Researcher: The target is a diphosphoinositol-polyphosphate diphosphatase from Ditylenchus, with this sequence: MCSSAHNISPSAVSQEPSPASQTSNGKTAEGKRIRDGDGYRQRAAALCVRLVDRPGEKDQLQILLVSGRGQKNYWVLPGGGVEGGENTEQAVLREFKEEAGIQGSILAVVGEFTNNDRFHHTTLFMLSAIEIFDDWEDNQYGRQRCWMNTQQAMERIKQSQREMICHGILNARQILLAKQVKQ

The starting design is a 68-residue minibinder: SLEDQERALLQRLAVLEAQYERLAAAAARSGGEDRDILESQIRDVLEDIPISKYLISKVRQRIAEERQ

This is the structural model for those sequences.
Amino acid sequence: MCSSAHNISPSAVSQEPSPASQTSNGKTAEGKRIRDGDGYRQRAAALCVRLVDRPGEKDQLQILLVSGRGQKNYWVLPGGGVEGGENTEQAVLREFKEEAGIQGSILAVVGEFTNNDRFHHTTLFMLSAIEIFDDWEDNQYGRQRCWMNTQQAMERIKQSQREMICHGILNARQILLAKQVKQ
Amino acid sequence: SLEDQERALLQRLAVLEAQYERLAAAAARSGGEDRDILESQIRDVLEDIPISKYLISKVRQRIAEERQ
């Protein structure tokens, strides 16, 4: 019986994805939306962006990262696995609130990215922040959040995510200005 | 395709480089608040150029890996 199979088959896509090329997608409990037989997990990640005026710099682009777990010296995009009963949009909003303490709004899909070494398919969403909470779930376990300019983000982000944020950064100003999202 | 991705990124880089040249020329002819605005725009373009180059290098690496 096919539906009782415990296999997890992925939709194979590039390990270091380029969002200019469409990456293959993930999956649902129905089984038809994802390649579940290859063992790849559906993940969603948040690239939350804003434009901020700084002394001597108008409209500085900033992105939000959270600290890596443990004694890691890198920062990561908020995100995690898609759970049963939700789609990737619901998953990214849930993860963003849990990990960064922010209620976000989805501005765009940046792209889909595959990590063949870790067997992940990640959908990267561009978000804006609607409400930022002072207390949040992951902060109780020591996780920090930080708004970074693009240079800081490129220096601090976990290397495996660096290519992903580059795809978002190139389009962020255009999207923010077109949607009149500033601050 | 990877080749289509490379082409799109190269086109984006060419646009950014042309924009830099135009803005730099305009800033050289300007002063005061007009120059400040143009210099802010130059800074934005200068942030994007190395990012575009980085992505081009990654796509080229993947093209080379597929040829193995």
């Amino acid at each position: 019986m096919c539906s009782s199979a415990h296999n997890i088959s992925p939709s194979a896509v590039s390990q270091e994805p380029s969002p200019a090329s469409q990456t293959s997608n993930g999956k649902t409990a129905e089984g038809k939306r994802i390649r579940d037989g290859d063992g790849y997990r559906q993940r969603a990640a948040a690239l939350c962006v804003r434009l901020v005026d700084r002394p001597g710099e108008k409209d500085q682009l900033q992105i939000l990262l959270v600290s890596g777990r443990g004694q890691k010296n890198y920062w990561v995009l908020p995100g995690g696995g898609v759970e049963g009963g939700e789609n990737t949009e619901q998953a990214v909003l849930r993860e963003f609130k849990e990990e960064a303490g922010i209620q976000g709004s989805i501005l765009a899909v940046v792209g889909e990215f595959t990590n063949n070494d870790r067997f992940h398919h990640t959908t990267l969403f561009m978000l804006s922040a609607i409400e930022i909470f002072d207390d949040w779930e992951d902060n109780q376990y020591g996780r920090q959040r930080c708004w970074m300019n693009t240079q800081q983000a490129m220096e601090r982000i976990k290397q495996s995510q660096r290519e992903m944020i580059c795809h978002g950064i190139l389009n962020a100003r255009q999207i923010l200005l077109a949607k009149q999202v500033k601050q | 395709s990877l080749e289509d991705q490379e082409r799109a990124l190269l086109q984006r880089l060419a646009v950014l480089e042309a924009q830099y040249e135009r803005l730099a020329a305009a800033a050289a002819r300007s002063g005061g608040e007009d120059r400040d605005i143009l210099e802010s725009q130059i800074r934005d373009v200068l942030e994007d150029i190395p990012i575009s180059k980085y992505l081009i290098s990654k796509v080229r690496q993947r093209i080379a890996e597929e040829r193995q």

How does it sit on the target?

Modeller: All structures and binding effects here are computed estimates, untested by experiment. The binder's second helix lays Ile51, Tyr54 and Leu55 over a helical patch formed by target Arg162, Glu163, Cys166, His167, Ile169 and Leu170. Salt bridges flank the patch. At one end, binder Arg43 pairs with target Glu57, and binder Asp44 and Glu47 with target Arg173. At the other, binder Arg62 meets target Glu163.

Researcher: Is there any binding benefit from p.Leu55Ala?

Modeller: None; it is a large predicted liability. Binder Leu55, in the second helix, rests against target Cys166 and His167, and with alanine there is no reliable bound pose. A methyl group is probably too small to cover that surface.

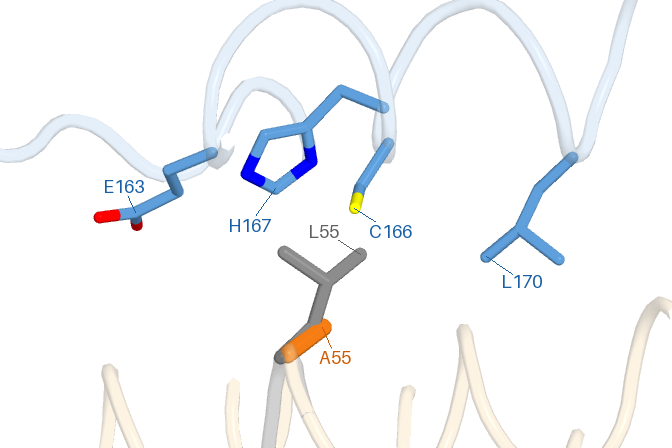
The p.Leu55Ala mutation overlaid on the earlier pose, with the old side chain gray, the new one orange, and target residues, including Cys166 and His167, blue. Throughout, dashed lines are the polar contacts of just the one model drawn; the description keeps to bonds found in a majority of the models.

Researcher: Is p.Gln5Gly affinity-enhancing, affinity-reducing or affinity-neutral?

Modeller: Strongly affinity-reducing, by prediction. Binder Gln5, in the first helix, has no stable target contact, so contacts don't explain why this candidate lacks a convincing placement. Glycine's flexibility may destabilise the helix.

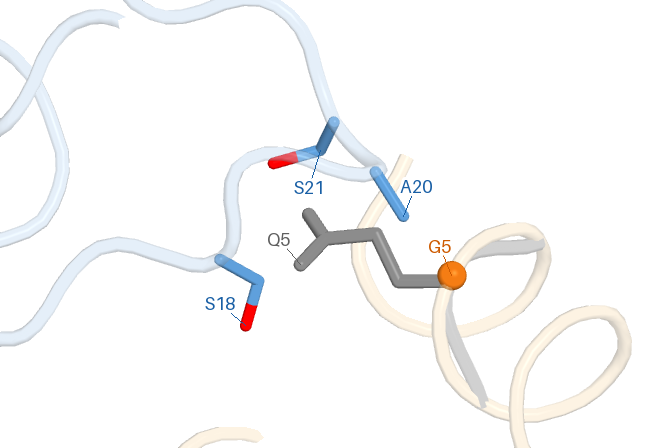
The p.Gln5Gly mutation on the earlier pose, with target Ser18, Ala20 and Ser21.

Researcher: Is p.Arg62Met likely to hurt the interaction?

Modeller: Yes, it is predicted to hurt badly. Binder Arg62, late in the second helix, bridges to target Glu163, hydrogen-bonds to target Ser14 and lies against target Glu16. Methionine leaves the docking uncertain, plausibly because it offers length without positive charge.

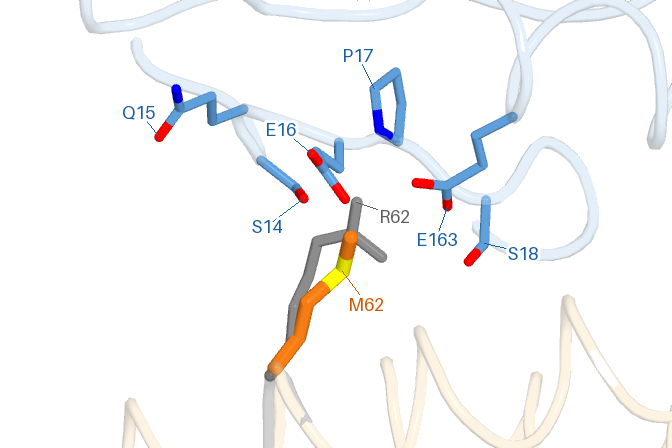
The p.Arg62Met mutation on the earlier pose, with target Ser14, Glu16 and Glu163.

Researcher: Does binding gain anything from p.Arg12Ser?

Modeller: No predicted benefit, and no harm. Binder Arg12 reaches from the first helix to touch target Leu170 and hydrogen-bond to its backbone. The shorter serine loses both interactions and the pose shifts, which suggests this link is dispensable.

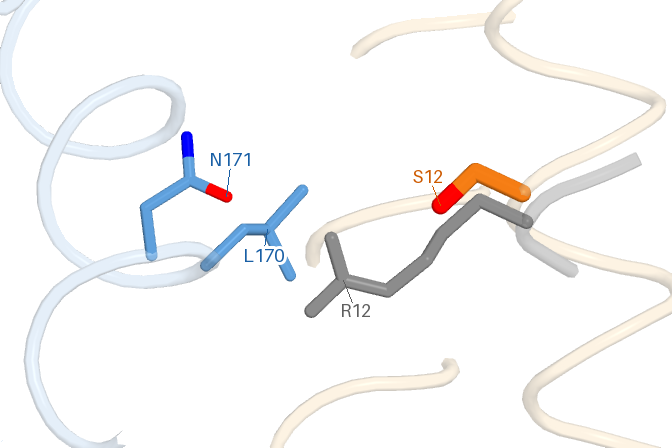
The p.Arg12Ser mutation, with target Leu170 and Asn171.

Researcher: How would you categorise p.Ile51Trp?

Modeller: Sharply affinity-reducing in the predictions. Binder Ile51 sits at the centre of the interface, against target Cys166, Ile169 and Leu170. With tryptophan, no dependable complex emerges; its double ring is probably too bulky for this hydrophobic spot.

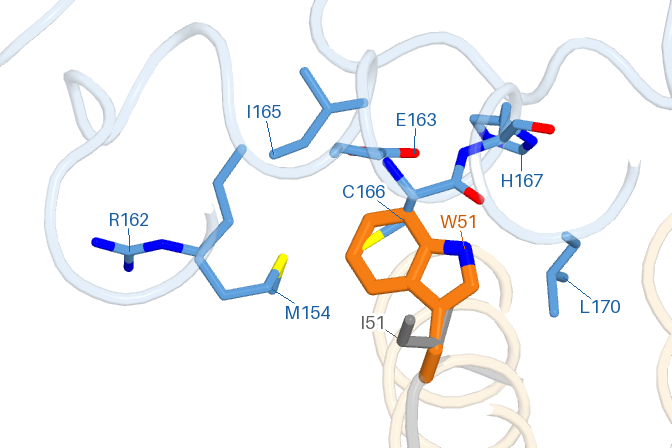
The p.Ile51Trp mutation on the earlier pose, with target residues including Cys166 and Leu170.

Researcher: Would p.Ser40Trp weaken the interaction?

Modeller: No, it is expected to stay about the same. Binder Ser40, in the second helix, grazes target Lys58, whereas tryptophan lies along target loop residues Gly56, Glu57 and Lys58. Binder Arg43 gains a hydrogen bond to the backbone of target Lys58 but also nears the like-charged target Arg173, possibly offsetting the gains.

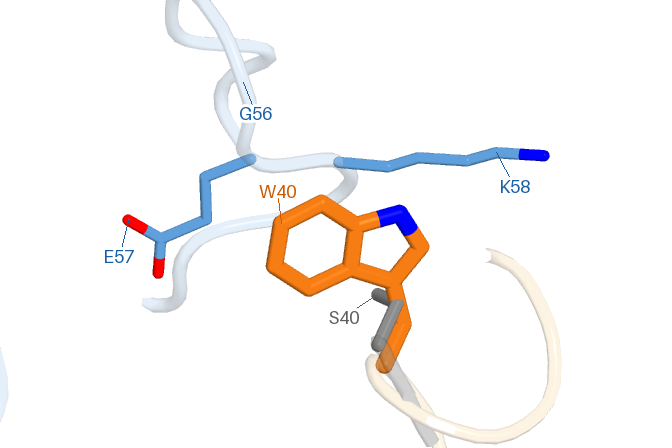
The p.Ser40Trp mutation, with target Gly56, Glu57 and Lys58.

Researcher: Any binding benefit from p.Ser52Ala?

Modeller: Yes, a predicted benefit. Binder Ser52, in the second helix, only brushes target Leu170, while alanine settles against it. A methyl group likely suits that leucine better than a hydroxyl does, and alanine also favours helices. This becomes the best design so far, and p.Ser52Ala carries forward.

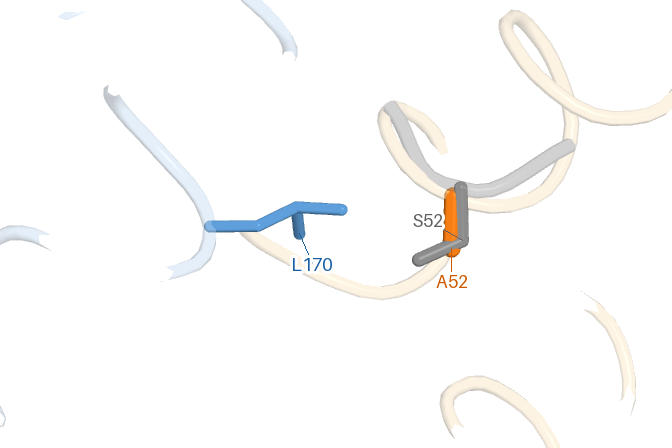
The p.Ser52Ala mutation, with target Leu170.

Researcher: Which affinity category fits p.Arg62Tyr?

Modeller: Affinity-reducing, with a prediction far below the best design so far. Binder Arg62's salt bridge to target Glu163 disappears. In a different pose, tyrosine touches target Met154 and Arg162 and hydrogen-bonds to that methionine's backbone. These contacts apparently cannot replace the charge pair.

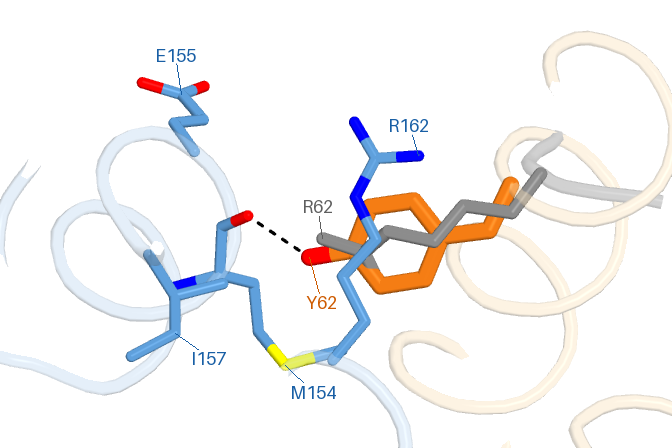
The p.Arg62Tyr mutation, with the old binder overlaid on the new pose, and target Met154 and Arg162.

Researcher: Is p.Tyr54Phe likely to harm binding?

Modeller: No, modelled binding is about level. In the second helix, binder Phe54 meets target Arg162, Glu163 and Cys166 just as tyrosine does, so the hydroxyl seems unnecessary. Tyrosine stays.

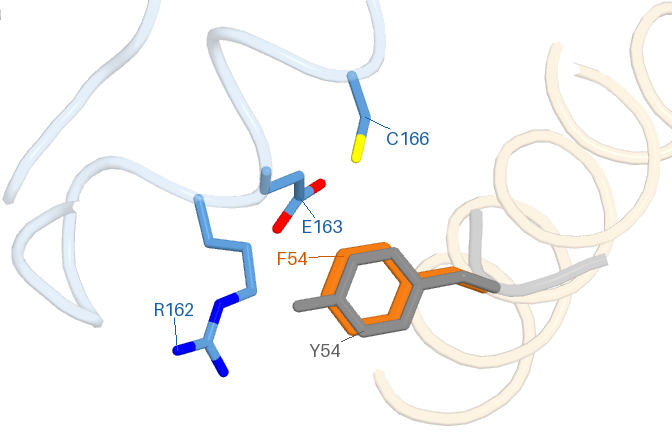
The p.Tyr54Phe mutation, with target Arg162, Glu163 and Cys166.

Researcher: Does p.Asp44Arg offer any advantage?

Modeller: Neither benefit nor harm is predicted. Binder Asp44, in the second helix, forms a salt bridge with target Arg173. Arginine still touches that residue, now like charge against like, but bridges to target Asp59 and hydrogen-bonds to the backbone of target Lys58. The pose shifts, with binder Gln5 touching target Ala5 and binder Arg62 hydrogen-bonding to the backbone of target Ile8. Gains and losses may cancel.

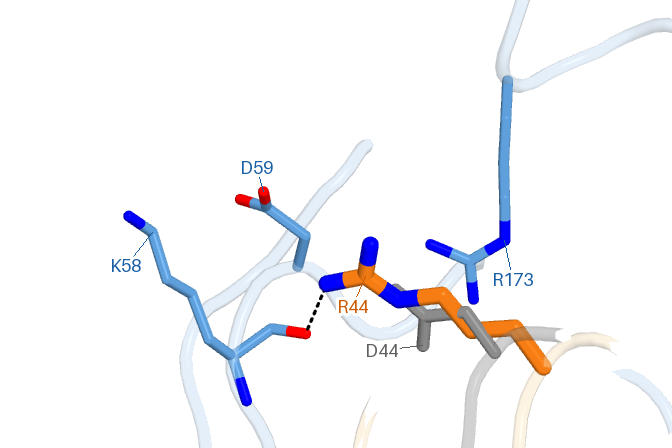
The p.Asp44Arg mutation, with target Lys58, Asp59 and Arg173.

Researcher: Is p.Tyr54Arg enhancing, reducing or neutral for affinity?

Modeller: Reducing, by a wide predicted margin. Binder Tyr54 covers target Arg162, Glu163 and Cys166, and the arginine candidate has no well-defined placement. Since phenylalanine is tolerated, the cause may be the missing aromatic ring, or a positive charge beside target Arg162.

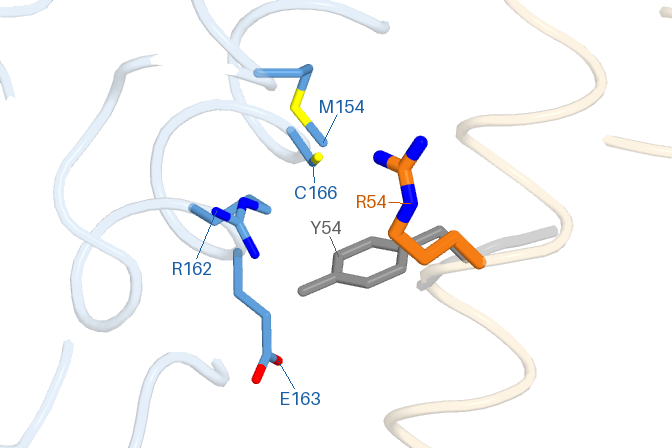
The p.Tyr54Arg mutation on the earlier pose, with target Met154, Arg162, Glu163 and Cys166.

Researcher: Would p.Glu47Asp hurt the interaction?

Modeller: No, the prediction is about the same. Binder Glu47, in the second helix, pairs with target Arg173 but sits near the negative target Glu57. The shorter aspartate only skims target Thr150, perhaps giving up an attraction and a repulsion together.

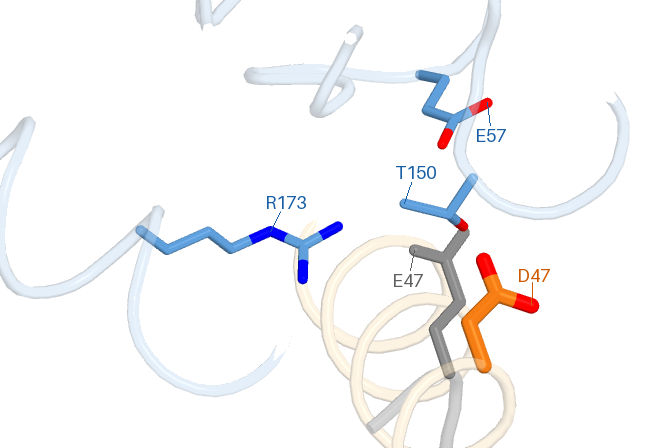
The p.Glu47Asp mutation, with target Glu57, Thr150 and Arg173.

Researcher: Any gain from p.Ser40Gly?

Modeller: No computed gain or loss. Binder Ser40 has only a glancing contact with target Lys58, and glycine has no lasting contact, so there seems little to lose.

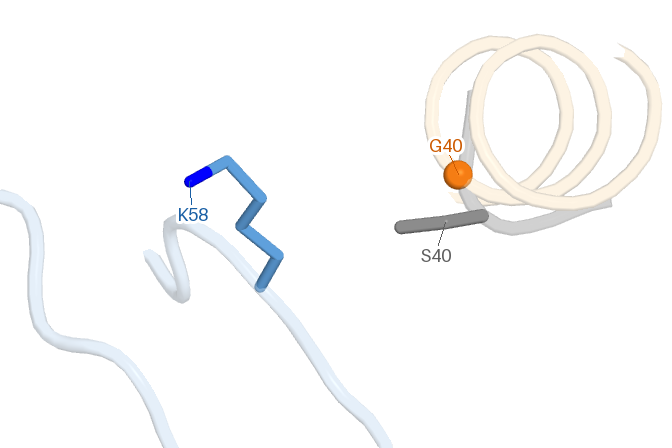
The p.Ser40Gly mutation, with target Lys58.

Researcher: How would you classify p.Lys58Ile in the binder?

Modeller: Affinity-enhancing, by prediction. Binder Lys58, in the second helix, lies against target Glu163. Isoleucine hardly reaches that glutamate, and binder Tyr54 loses its contact with it too, so the contacts don't explain the improvement. The best design so far now carries p.Ser52Ala + p.Lys58Ile.

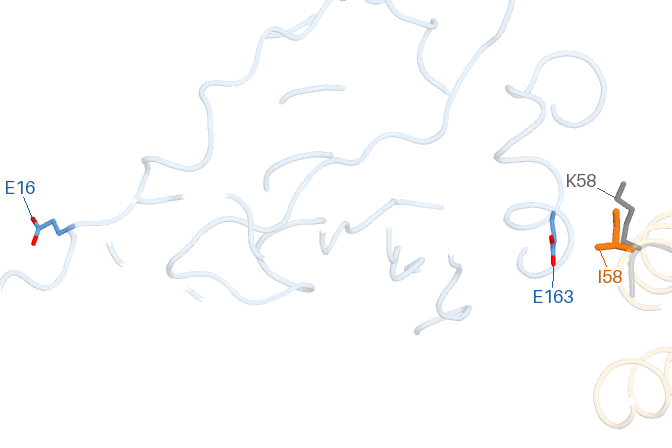
The binder's p.Lys58Ile mutation, with target Glu16 and Glu163.

Researcher: Is p.Arg62Pro likely to impair binding?

Modeller: Yes, severe harm is predicted. Binder Arg62 pairs with target Glu163, and with proline no trustworthy pose remains. Proline removes the charge and may also distort the helix.

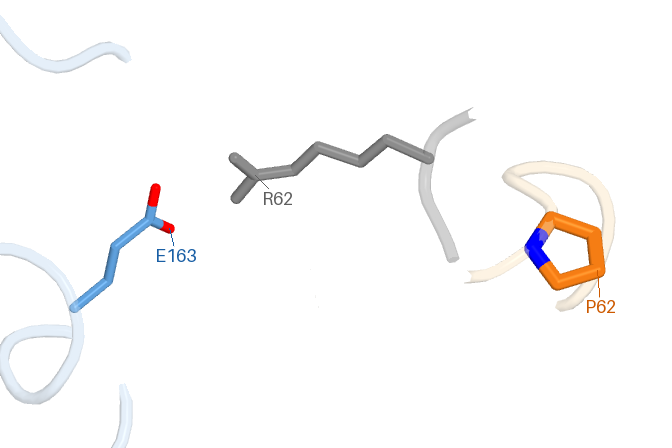
The p.Arg62Pro mutation on the earlier pose, with target Glu163.

Researcher: Is there a benefit from p.Arg62Lys?

Modeller: No benefit or harm is expected. Lysine preserves the salt bridge to target Glu163, and binder Ile58 now rests against that glutamate as well. Set beside methionine, tyrosine and proline, this points to positive charge as what the position needs. Arginine stays.

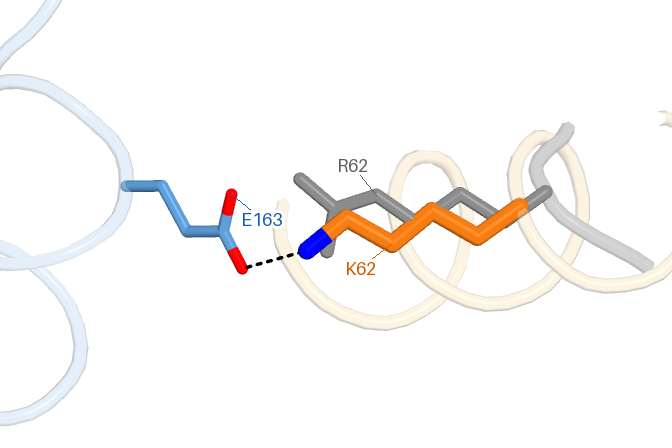
The p.Arg62Lys mutation, with target Glu163.

Researcher: Which category does p.Asp44Ile fall into?

Modeller: Affinity-neutral, as modelled. Isoleucine keeps binder Asp44's contact with target Arg173 but loses the salt bridge. With arginine also tolerated here, that charge pair appears optional.

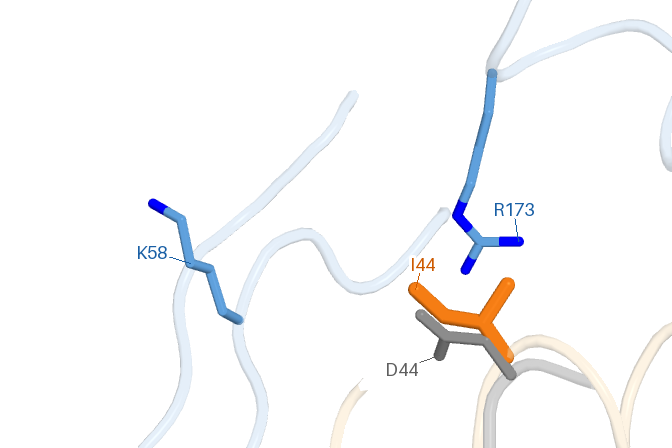
The p.Asp44Ile mutation, with the old binder overlaid on the new pose, and target Lys58 and Arg173.

Researcher: Would p.Ser40Tyr damage the interaction?

Modeller: No, predicted binding holds about steady. In the best design so far, binder Ser40 hydrogen-bonds to the backbone of target Lys58. Tyrosine bonds to the backbone of target Gly56 instead and spreads over target Gly56, Glu57 and Lys58. As with tryptophan, covering more of this loop seems to add little.

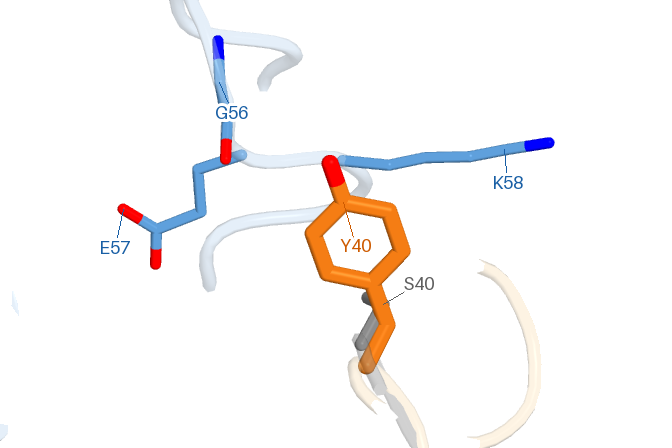
The p.Ser40Tyr mutation, with target Gly56, Glu57 and Lys58.

Researcher: Which design is best overall?

Modeller: The one carrying p.Ser52Ala + p.Lys58Ile, which has a confidently modelled interface and is predicted to bind better than the starting design. Its sequence is: SLEDQERALLQRLAVLEAQYERLAAAAARSGGEDRDILESQIRDVLEDIPIAKYLISIVRQRIAEERQ

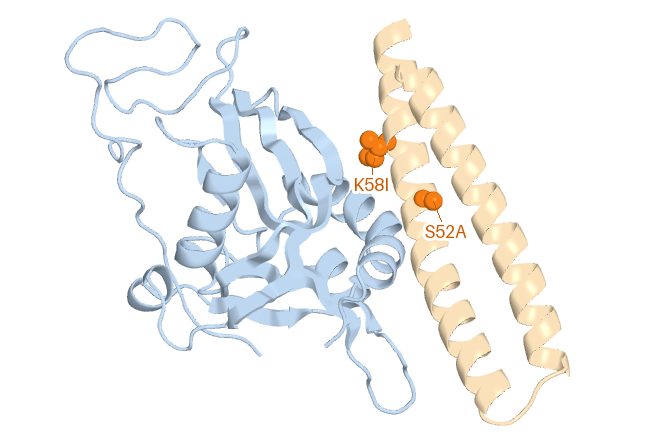
The final complex, with the target pale blue, the binder pale orange and the side chains changed by p.Ser52Ala + p.Lys58Ile as orange spheres.

Researcher: What does this target want from a binder?

Modeller: The predictions favour a helix with a close-fitting hydrophobic face over target Cys166, His167, Ile169 and Leu170. Binder Ile51, Tyr54 and Leu55 carry that face, with medium-sized aliphatic side chains at 51 and 55 and an aromatic ring at 54. They also favour arginine or lysine at binder position 62, opposite target Glu163. Alanine is preferred to serine at binder position 52, and isoleucine to lysine at 58, though the latter is unexplained.

Binder positions 12, 40, 44 and 47 tolerate the individual mutations tried, without predicted gain. The changes to avoid in the binder are a bulky ring at 51, arginine at 54, a small side chain at 55, loss of the positive charge at 62, and glycine at 5, even though that position has no steady contact with the target in the starting or final design.